Mutating an antibody against acyl carrier protein

The target was acyl carrier protein from the Bacillus cereus group, with this sequence: MMMGYNPMEVRKRTLEIIAELTEQEVENLDETSTLTDLGVDSLMALEIAVHLEREFDIFLSEEDLANIETIDDILDIYKGID

The starting antibody Fv, numbered sequentially along each chain, was: VH: QVQLVQSGAEVKKPGSSVKVSCKTSGGSLKRIAVNWVRQAPGQGPEWMGRVFIYYAKTNYAQKFQGRITITADKSTSTAYMELSSLTSEDTAIYYCARAVVYGGGRAFGYWGQGTLVTVSS VL: QSVLTQPPSASGTPGQRVTISCSGSSSNIGSNYVNWYQHLPGTAPKLLMSSDFNLASGVPARFSGSKSGTSASLAISGLRSEDEADYYCASYDDGSSDRVFGGGTKLTVL

The two are predicted to dock like this:
Amino acid sequence: MMMGYNPMEVRKRTLEIIAELTEQEVENLDETSTLTDLGVDSLMALEIAVHLEREFDIFLSEEDLANIETIDDILDIYKGID
Amino acid sequence: QVQLVQSGAEVKKPGSSVKVSCKTSGGSLKRIAVNWVRQAPGQGPEWMGRVFIYYAKTNYAQKFQGRITITADKSTSTAYMELSSLTSEDTAIYYCARAVVYGGGRAFGYWGQGTLVTVSS
Amino acid sequence: QSVLTQPPSASGTPGQRVTISCSGSSSNIGSNYVNWYQHLPGTAPKLLMSSDFNLASGVPARFSGSKSGTSASLAISGLRSEDEADYYCASYDDGSSDRVFGGGTKLTVL
Repeated sequence: MMMGYNPMEVRKRTLEIIAELTEQEVENLDETSTLTDLGVDSLMALEIAVHLEREFDIFLSEEDLANIETIDDILDIYKGID
Repeated sequence: QVQLVQSGAEVKKPGSSVKVSCKTSGGSLKRIAVNWVRQAPGQGPEWMGRVFIYYAKTNYAQKFQGRITITADKSTSTAYMELSSLTSEDTAIYYCARAVVYGGGRAFGYWGQGTLVTVSS
Repeated sequence: QSVLTQPPSASGTPGQRVTISCSGSSSNIGSNYVNWYQHLPGTAPKLLMSSDFNLASGVPARFSGSKSGTSASLAISGLRSEDEADYYCASYDDGSSDRVFGGGTKLTVL
């Protein structure tokens, strides 16, 4: 893995946050689905961004949020940090 | 590699202000924050606040709100922390730090060398 | 006072196992990851552990972490004289939106 970047930690935390916000069990989430198909609305997407900023100290801009459709899109944003 | 270099030690009188700089390099600077942490003699560290250098977005610890101002100059990749209304209780080593993206909870893996600020009459 | 509570001191002899506790609340340790720092006087703090139990780069495997409820622990097995240092826990507090630290534990190796 790249120094200072661990995609498994970001992926794991994103799934846990989605499960909490949508009131689902983590093991029932299809991580290949779009955020919309997982039940994430625009307010929840903002809440996901706030959680990740708090936990990983990484800012997600409004433009970033508009271009995110899947969990992999979030991981792609974190590539090359550190 | 990530580096953080701070300005030199300062001696200040009570009631004055101090401004400490932190120039950082390495990694992706567009999305990173510079955090400020101080440690007074015999005390645990205290987080003071942060700035996302590129976007100039700040967050301040509740204890320091009203006395702290953190700014950034993205053209020089430098963060500044200004603390006003100094008292002897503000005597401490002031550090800037950057988080690593593998721990959550803003694990600070990169630290500046520290800036001693002494407040005395 | 520090938001997170640590014992002010701990000690052990070479080769032994020592643990350092860190007590918080539901708004910090209970809801957020714990990180650990090692601090040698005259130097900047060094990240020891992140995400409750993930070792930072270059940290020996004899360091380990655990978390239960609102408390966390750092354990050092096979204690060595170079482990003599100050140790701080840290977390994020949801209520204040602040990073919070313990008061520190001075570890002495006898």

All structures and effects described here are model predictions, untested by experiment.

Round 1 introduced heavy-chain R106I in CDR-H3. The starting design had no reliable pose, so the arginine's contacts were unknown. With R106I, the binder was predicted to hold the target much more firmly, and this variant became the parent. The isoleucine packed against target E55, F56 and D57 and formed a backbone hydrogen bond with E55. Despite the acidic neighbors, a compact, uncharged side chain apparently suited this spot better than a long cation.

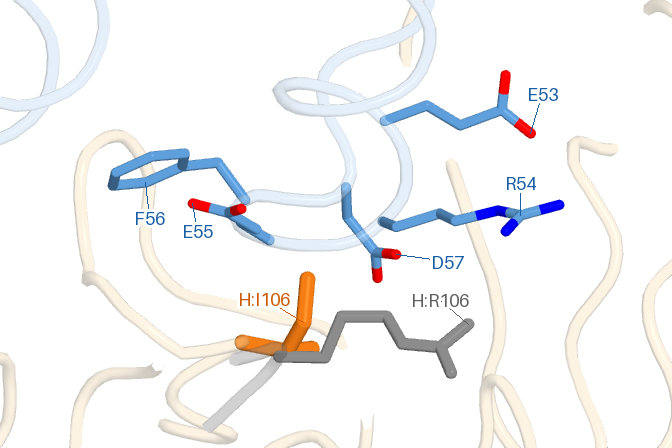
Heavy-chain R106I beside target E55, F56 and D57, with the old side chain gray, the new one orange and the target's residues blue. In every panel, a dashed line is a polar contact in that particular model; some don't hold up in repeat predictions, and the text doesn't count them.

Round 2 tried heavy-chain V101Y in CDR-H3, where valine lay against target Y78, I81 and D82. Following V101Y, the binder was expected to bind about as tightly as the parent, which was retained. Tyrosine reached additional target residues Y5, D57 and I58, but neighboring heavy-chain Y102 lost its hold on target P7, V10 and L75. The gains and losses may have canceled.

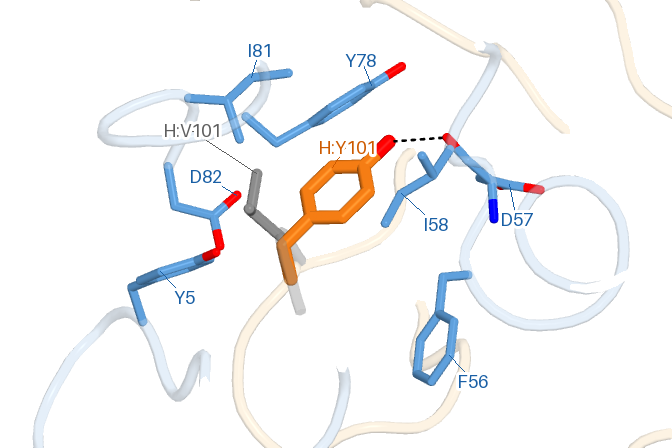
Heavy-chain V101Y among target Y5, D57, I58, Y78, I81 and D82.

Round 3 made heavy-chain K57I in CDR-H2. The lysine formed a salt bridge with target E53 and rested on F59. When it came to K57I, predicted binding got much worse. Isoleucine kept the F59 contact but could not pair with E53, suggesting that the charge mattered.

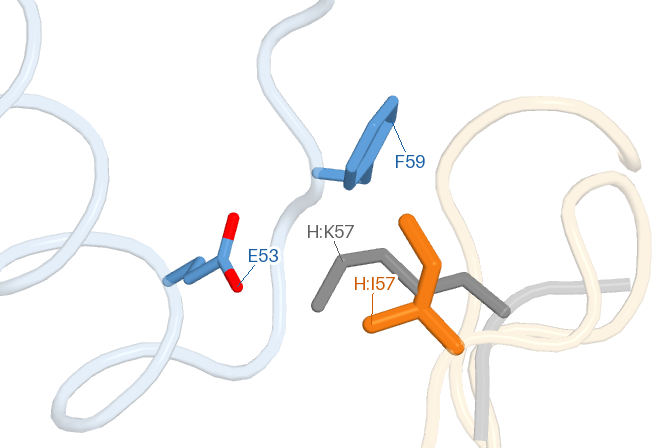
Heavy-chain K57I near target E53 and F59.

Round 4 tested light-chain A56M in CDR-L2, where alanine only grazed target M3. With A56M, the modelled hold on the target weakened. Methionine merely brushed target M3 and G4, and these faint contacts did not explain the loss.

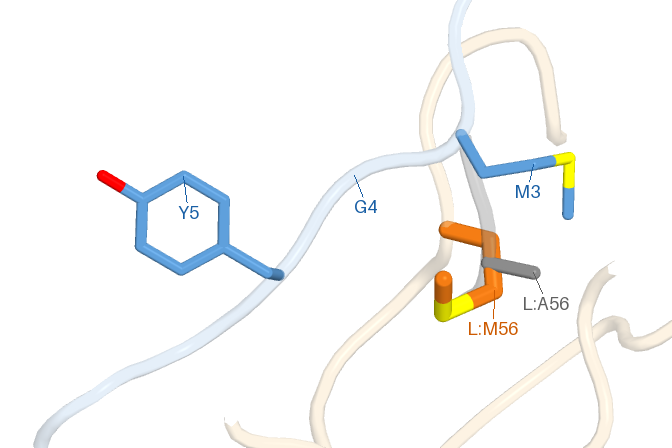
Light-chain A56M near target M3, G4 and Y5.

Round 5 brought heavy-chain I106P, replacing the isoleucine that packed on target E55, F56 and D57. Following I106P, predicted binding was about as tight as before, and the parent stayed. Proline, which lacks an amide hydrogen, lost the backbone bond to target E55 and touched only D57. A new backbone bond between heavy-chain S28 and target I81 may have compensated.

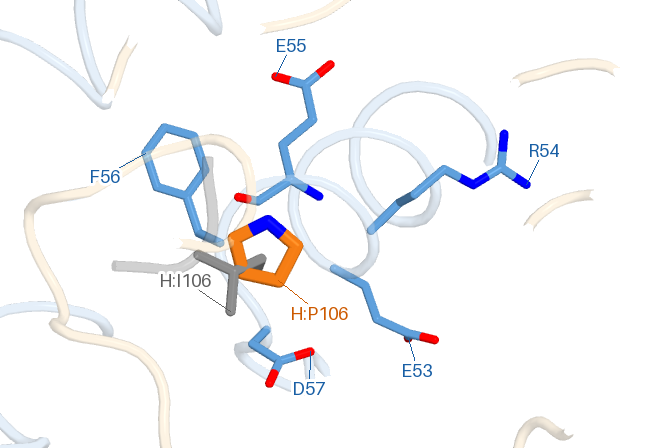
Heavy-chain I106P alongside target E55, F56 and D57.

Round 6 introduced heavy-chain N35K in CDR-H1, where asparagine hydrogen-bonded to target D57. For N35K, computed binding got much worse, and no dependable pose emerged. Although lysine complements aspartate in charge, it was probably too long for a site at the base of the loops.

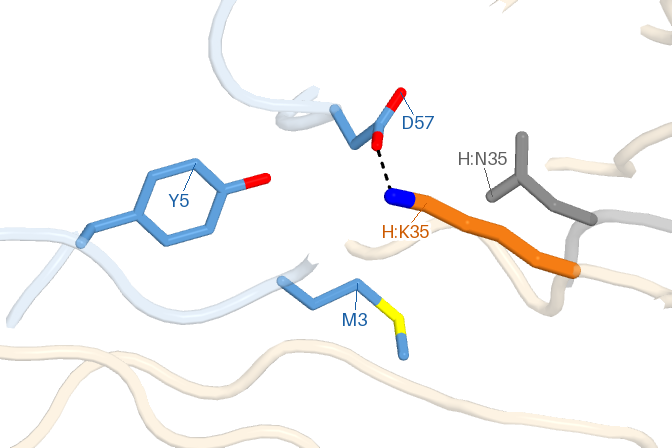
Heavy-chain N35K with target M3, Y5 and D57.

Round 7 combined heavy-chain N35G with light-chain S51D in CDR-L2. The asparagine bonded to target D57, and the serine lay against target E9. With both mutations, the binder was predicted to hold far less firmly, and its placement became uncertain. Glycine removed a hydrogen-bonding side chain, while aspartate put a negative charge near a glutamate; either could have been responsible.

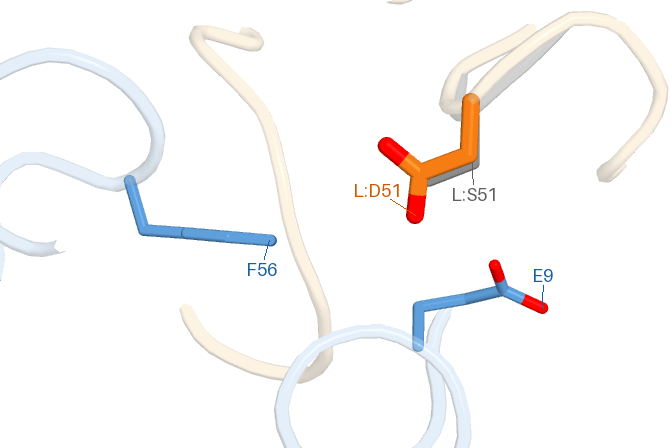
Light-chain S51D near target E9 and F56, with the variant laid onto the earlier design's pose.

Round 8 tried light-chain Y33L in CDR-L1, where tyrosine packed on target F56. Following Y33L, the binder was expected to bind less tightly. Leucine made no lasting contact with the target, so the reach and flat face of the ring probably mattered.

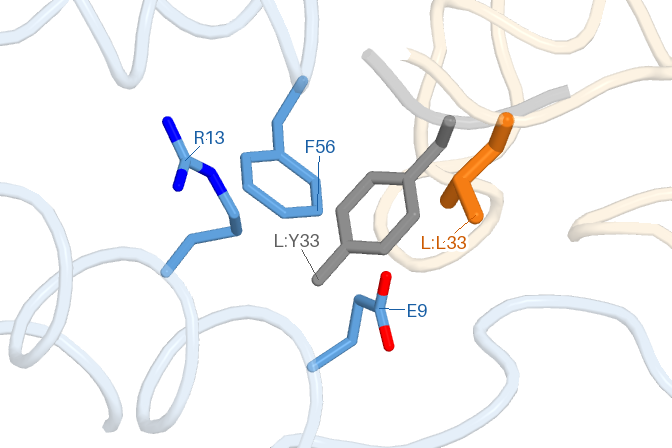
Light-chain Y33L near target E9, R13 and F56.

Round 9 made heavy-chain F52L in CDR-H2. The phenylalanine sat against target E53, D57 and F59. As for F52L, predicted binding fell sharply, leaving no trustworthy pose. Leucine kept the hydrophobic character but presumably could not reproduce the ring's fit.

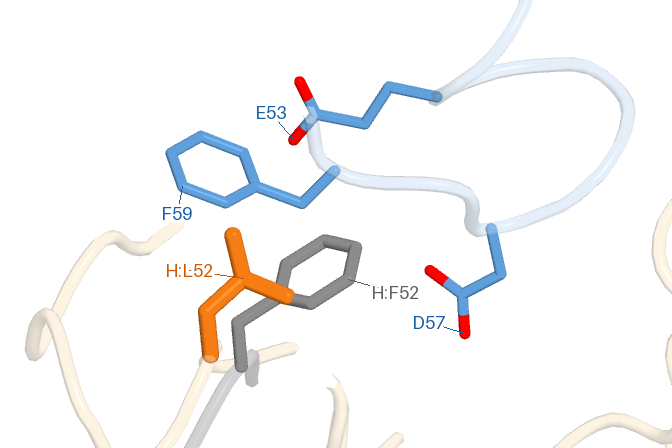
Heavy-chain F52L with target E53, D57 and F59.

Round 10 paired heavy-chain N35Y and I106H. The asparagine bonded to target D57, and the isoleucine lay along target E55, F56 and D57. With this pair, the modelled hold was much weaker. Tyrosine still bonded to D57, and histidine touched target Y5 and bonded to the E55 backbone. However, the pose shifted, and heavy-chain R50 lost its bond to the target E53 backbone. Added bulk at either site may have displaced the target.

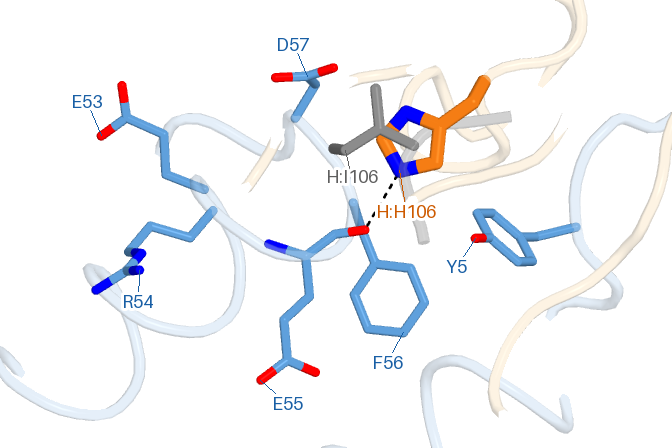
Heavy-chain I106H with target Y5, E55, F56 and D57.

Round 11 tested heavy-chain F52Y, again altering the ring against target E53, D57 and F59. Following F52Y, the binder was predicted to bind far less tightly, with no clear pose. The variant added only a hydroxyl. Together with the leucine result, this suggested a closely fitted site that needed the shape of phenylalanine.

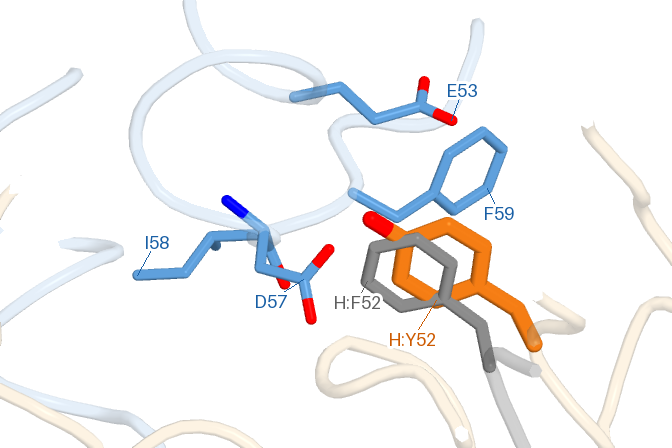
Heavy-chain F52Y with target E53, D57, I58 and F59.

Round 12 combined heavy-chain Y55D in CDR-H2 with light-chain L55W in CDR-L2. The tyrosine packed on target F59 and S61, while the leucine scarcely reached target M3. When it came to this pair, computed binding got much worse, and the pose could not be established. Trading a ring for a carboxylate against an acidic target was a plausible cause, but the bulky tryptophan could not be excluded.

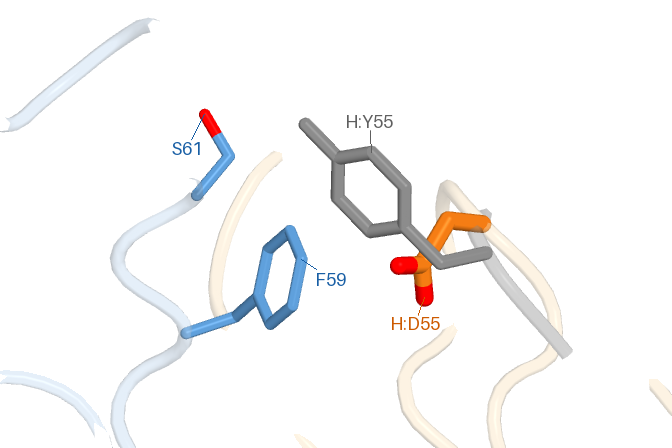
Heavy-chain Y55D beside target F59 and S61.

Round 13 introduced heavy-chain Y102R and G104P in CDR-H3. The tyrosine packed on target N6, P7, V10, L75 and Y78 and bonded to the L75 and K79 backbones; the glycine skimmed target E55 and F56. With these mutations, the binder was predicted to hold much more firmly, and both passed into the new parent. Arginine touched only target G4, proline packed on target R13 and F56, and heavy-chain R31 gained a backbone bond with target F59. Proline may have stiffened the loop, and arginine may have suited the target's net negative charge, but their contributions were not separated.

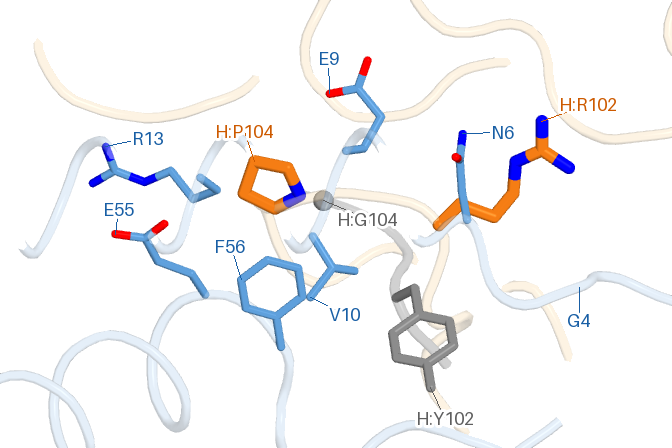
Heavy-chain Y102R and G104P with target G4, N6, R13, E55 and F56.

Round 14 repeated heavy-chain V101Y in this parent. Valine now packed on target Y5, Y78 and I81, with its backbone bonded to N6 and D82. Following V101Y, predicted binding was far weaker. Tyrosine reached target F56 and I58 but gave up Y78 and the D82 bond, and heavy-chain R98 lost its bond to the target I81 backbone. The reseated loop apparently had less room for a ring that the earlier parent had tolerated.

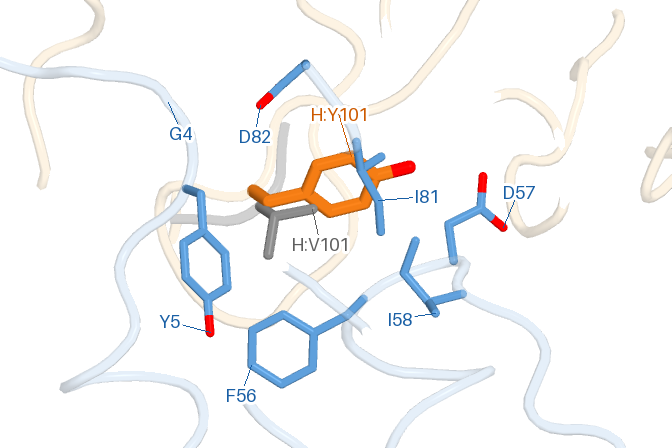
Heavy-chain V101Y among target Y5, F56, I58, I81 and D82.

Round 15 made heavy-chain R31H in CDR-H1. The arginine packed on target I58 and I77, formed a salt bridge with D64 and shared a backbone bond with F59. For R31H, predicted binding got better, and the variant became the parent. Histidine kept that backbone bond, added a side-chain bond to the F59 backbone, and packed on target L60, D64 and I77. The compact ring's fit seemed to outweigh the lost salt bridge.

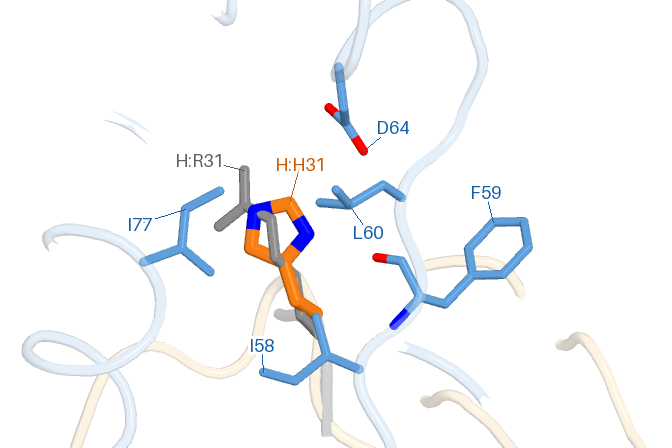
Heavy-chain R31H with target I58, F59, L60, D64 and I77.

Round 16 tried heavy-chain N35F, replacing the asparagine bonded to target D57. With N35F, the binder was expected to hold much less firmly, so the parent was kept. Phenylalanine touched D57 without bonding to it, and heavy-chain H31 lost its backbone bond to target F59 and its packing on L60 and D64. Every replacement of N35, alone or paired, had fared poorly, consistent with a need for both modest size and hydrogen bonding.

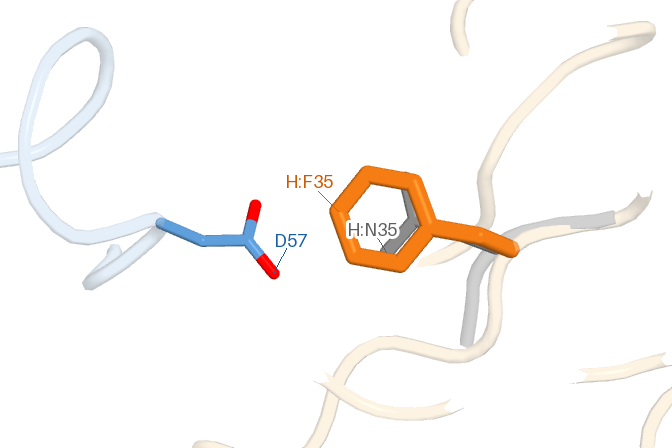
Heavy-chain N35F beside target D57.

The best design came from round 15 and carried heavy-chain R31H, Y102R, G104P and R106I. It had a confidently modelled interface and was predicted to bind far better than the start. Its sequence was: VH: QVQLVQSGAEVKKPGSSVKVSCKTSGGSLKHIAVNWVRQAPGQGPEWMGRVFIYYAKTNYAQKFQGRITITADKSTSTAYMELSSLTSEDTAIYYCARAVVRGPGIAFGYWGQGTLVTVSS VL: QSVLTQPPSASGTPGQRVTISCSGSSSNIGSNYVNWYQHLPGTAPKLLMSSDFNLASGVPARFSGSKSGTSASLAISGLRSEDEADYYCASYDDGSSDRVFGGGTKLTVL

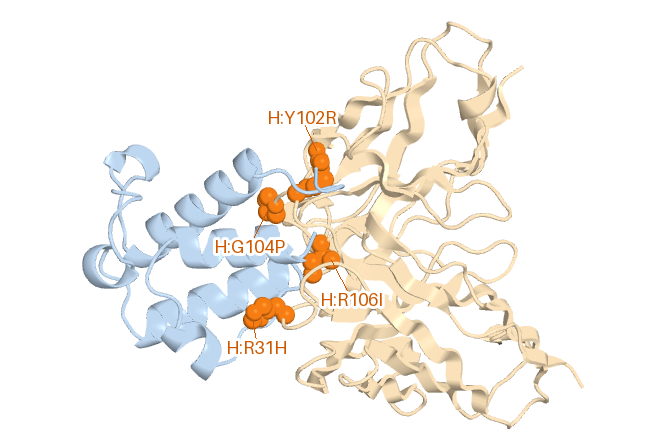
The whole final complex, with the target pale blue, the binder pale orange and side chains that differ from the start as orange spheres.

Overall, the predictions favored a close fit along the target stretch from E53 to D64, supplied mainly by the heavy chain. Target E53 and D57 were best met by positive charge at heavy-chain R50 and K57 and a small amide at N35. Target F59 took aromatic packing from heavy-chain F52 and Y55, and its backbone took hydrogen bonds from heavy-chain H31. In CDR-H3, the predictions favored compact, nonpolar I106 along target R54 to D57, small V101 against target Y5, V10, Y78 and I81, and R102 together with P104. They also favored keeping the ring of light-chain Y33.

The changes to avoid were resizing heavy-chain N35, altering F52 even by a hydroxyl, removing the charge of K57, enlarging V101 in the remodelled loop, and lengthening light-chain A56. New acidic side chains were also suspect, although they were tried only alongside other mutations.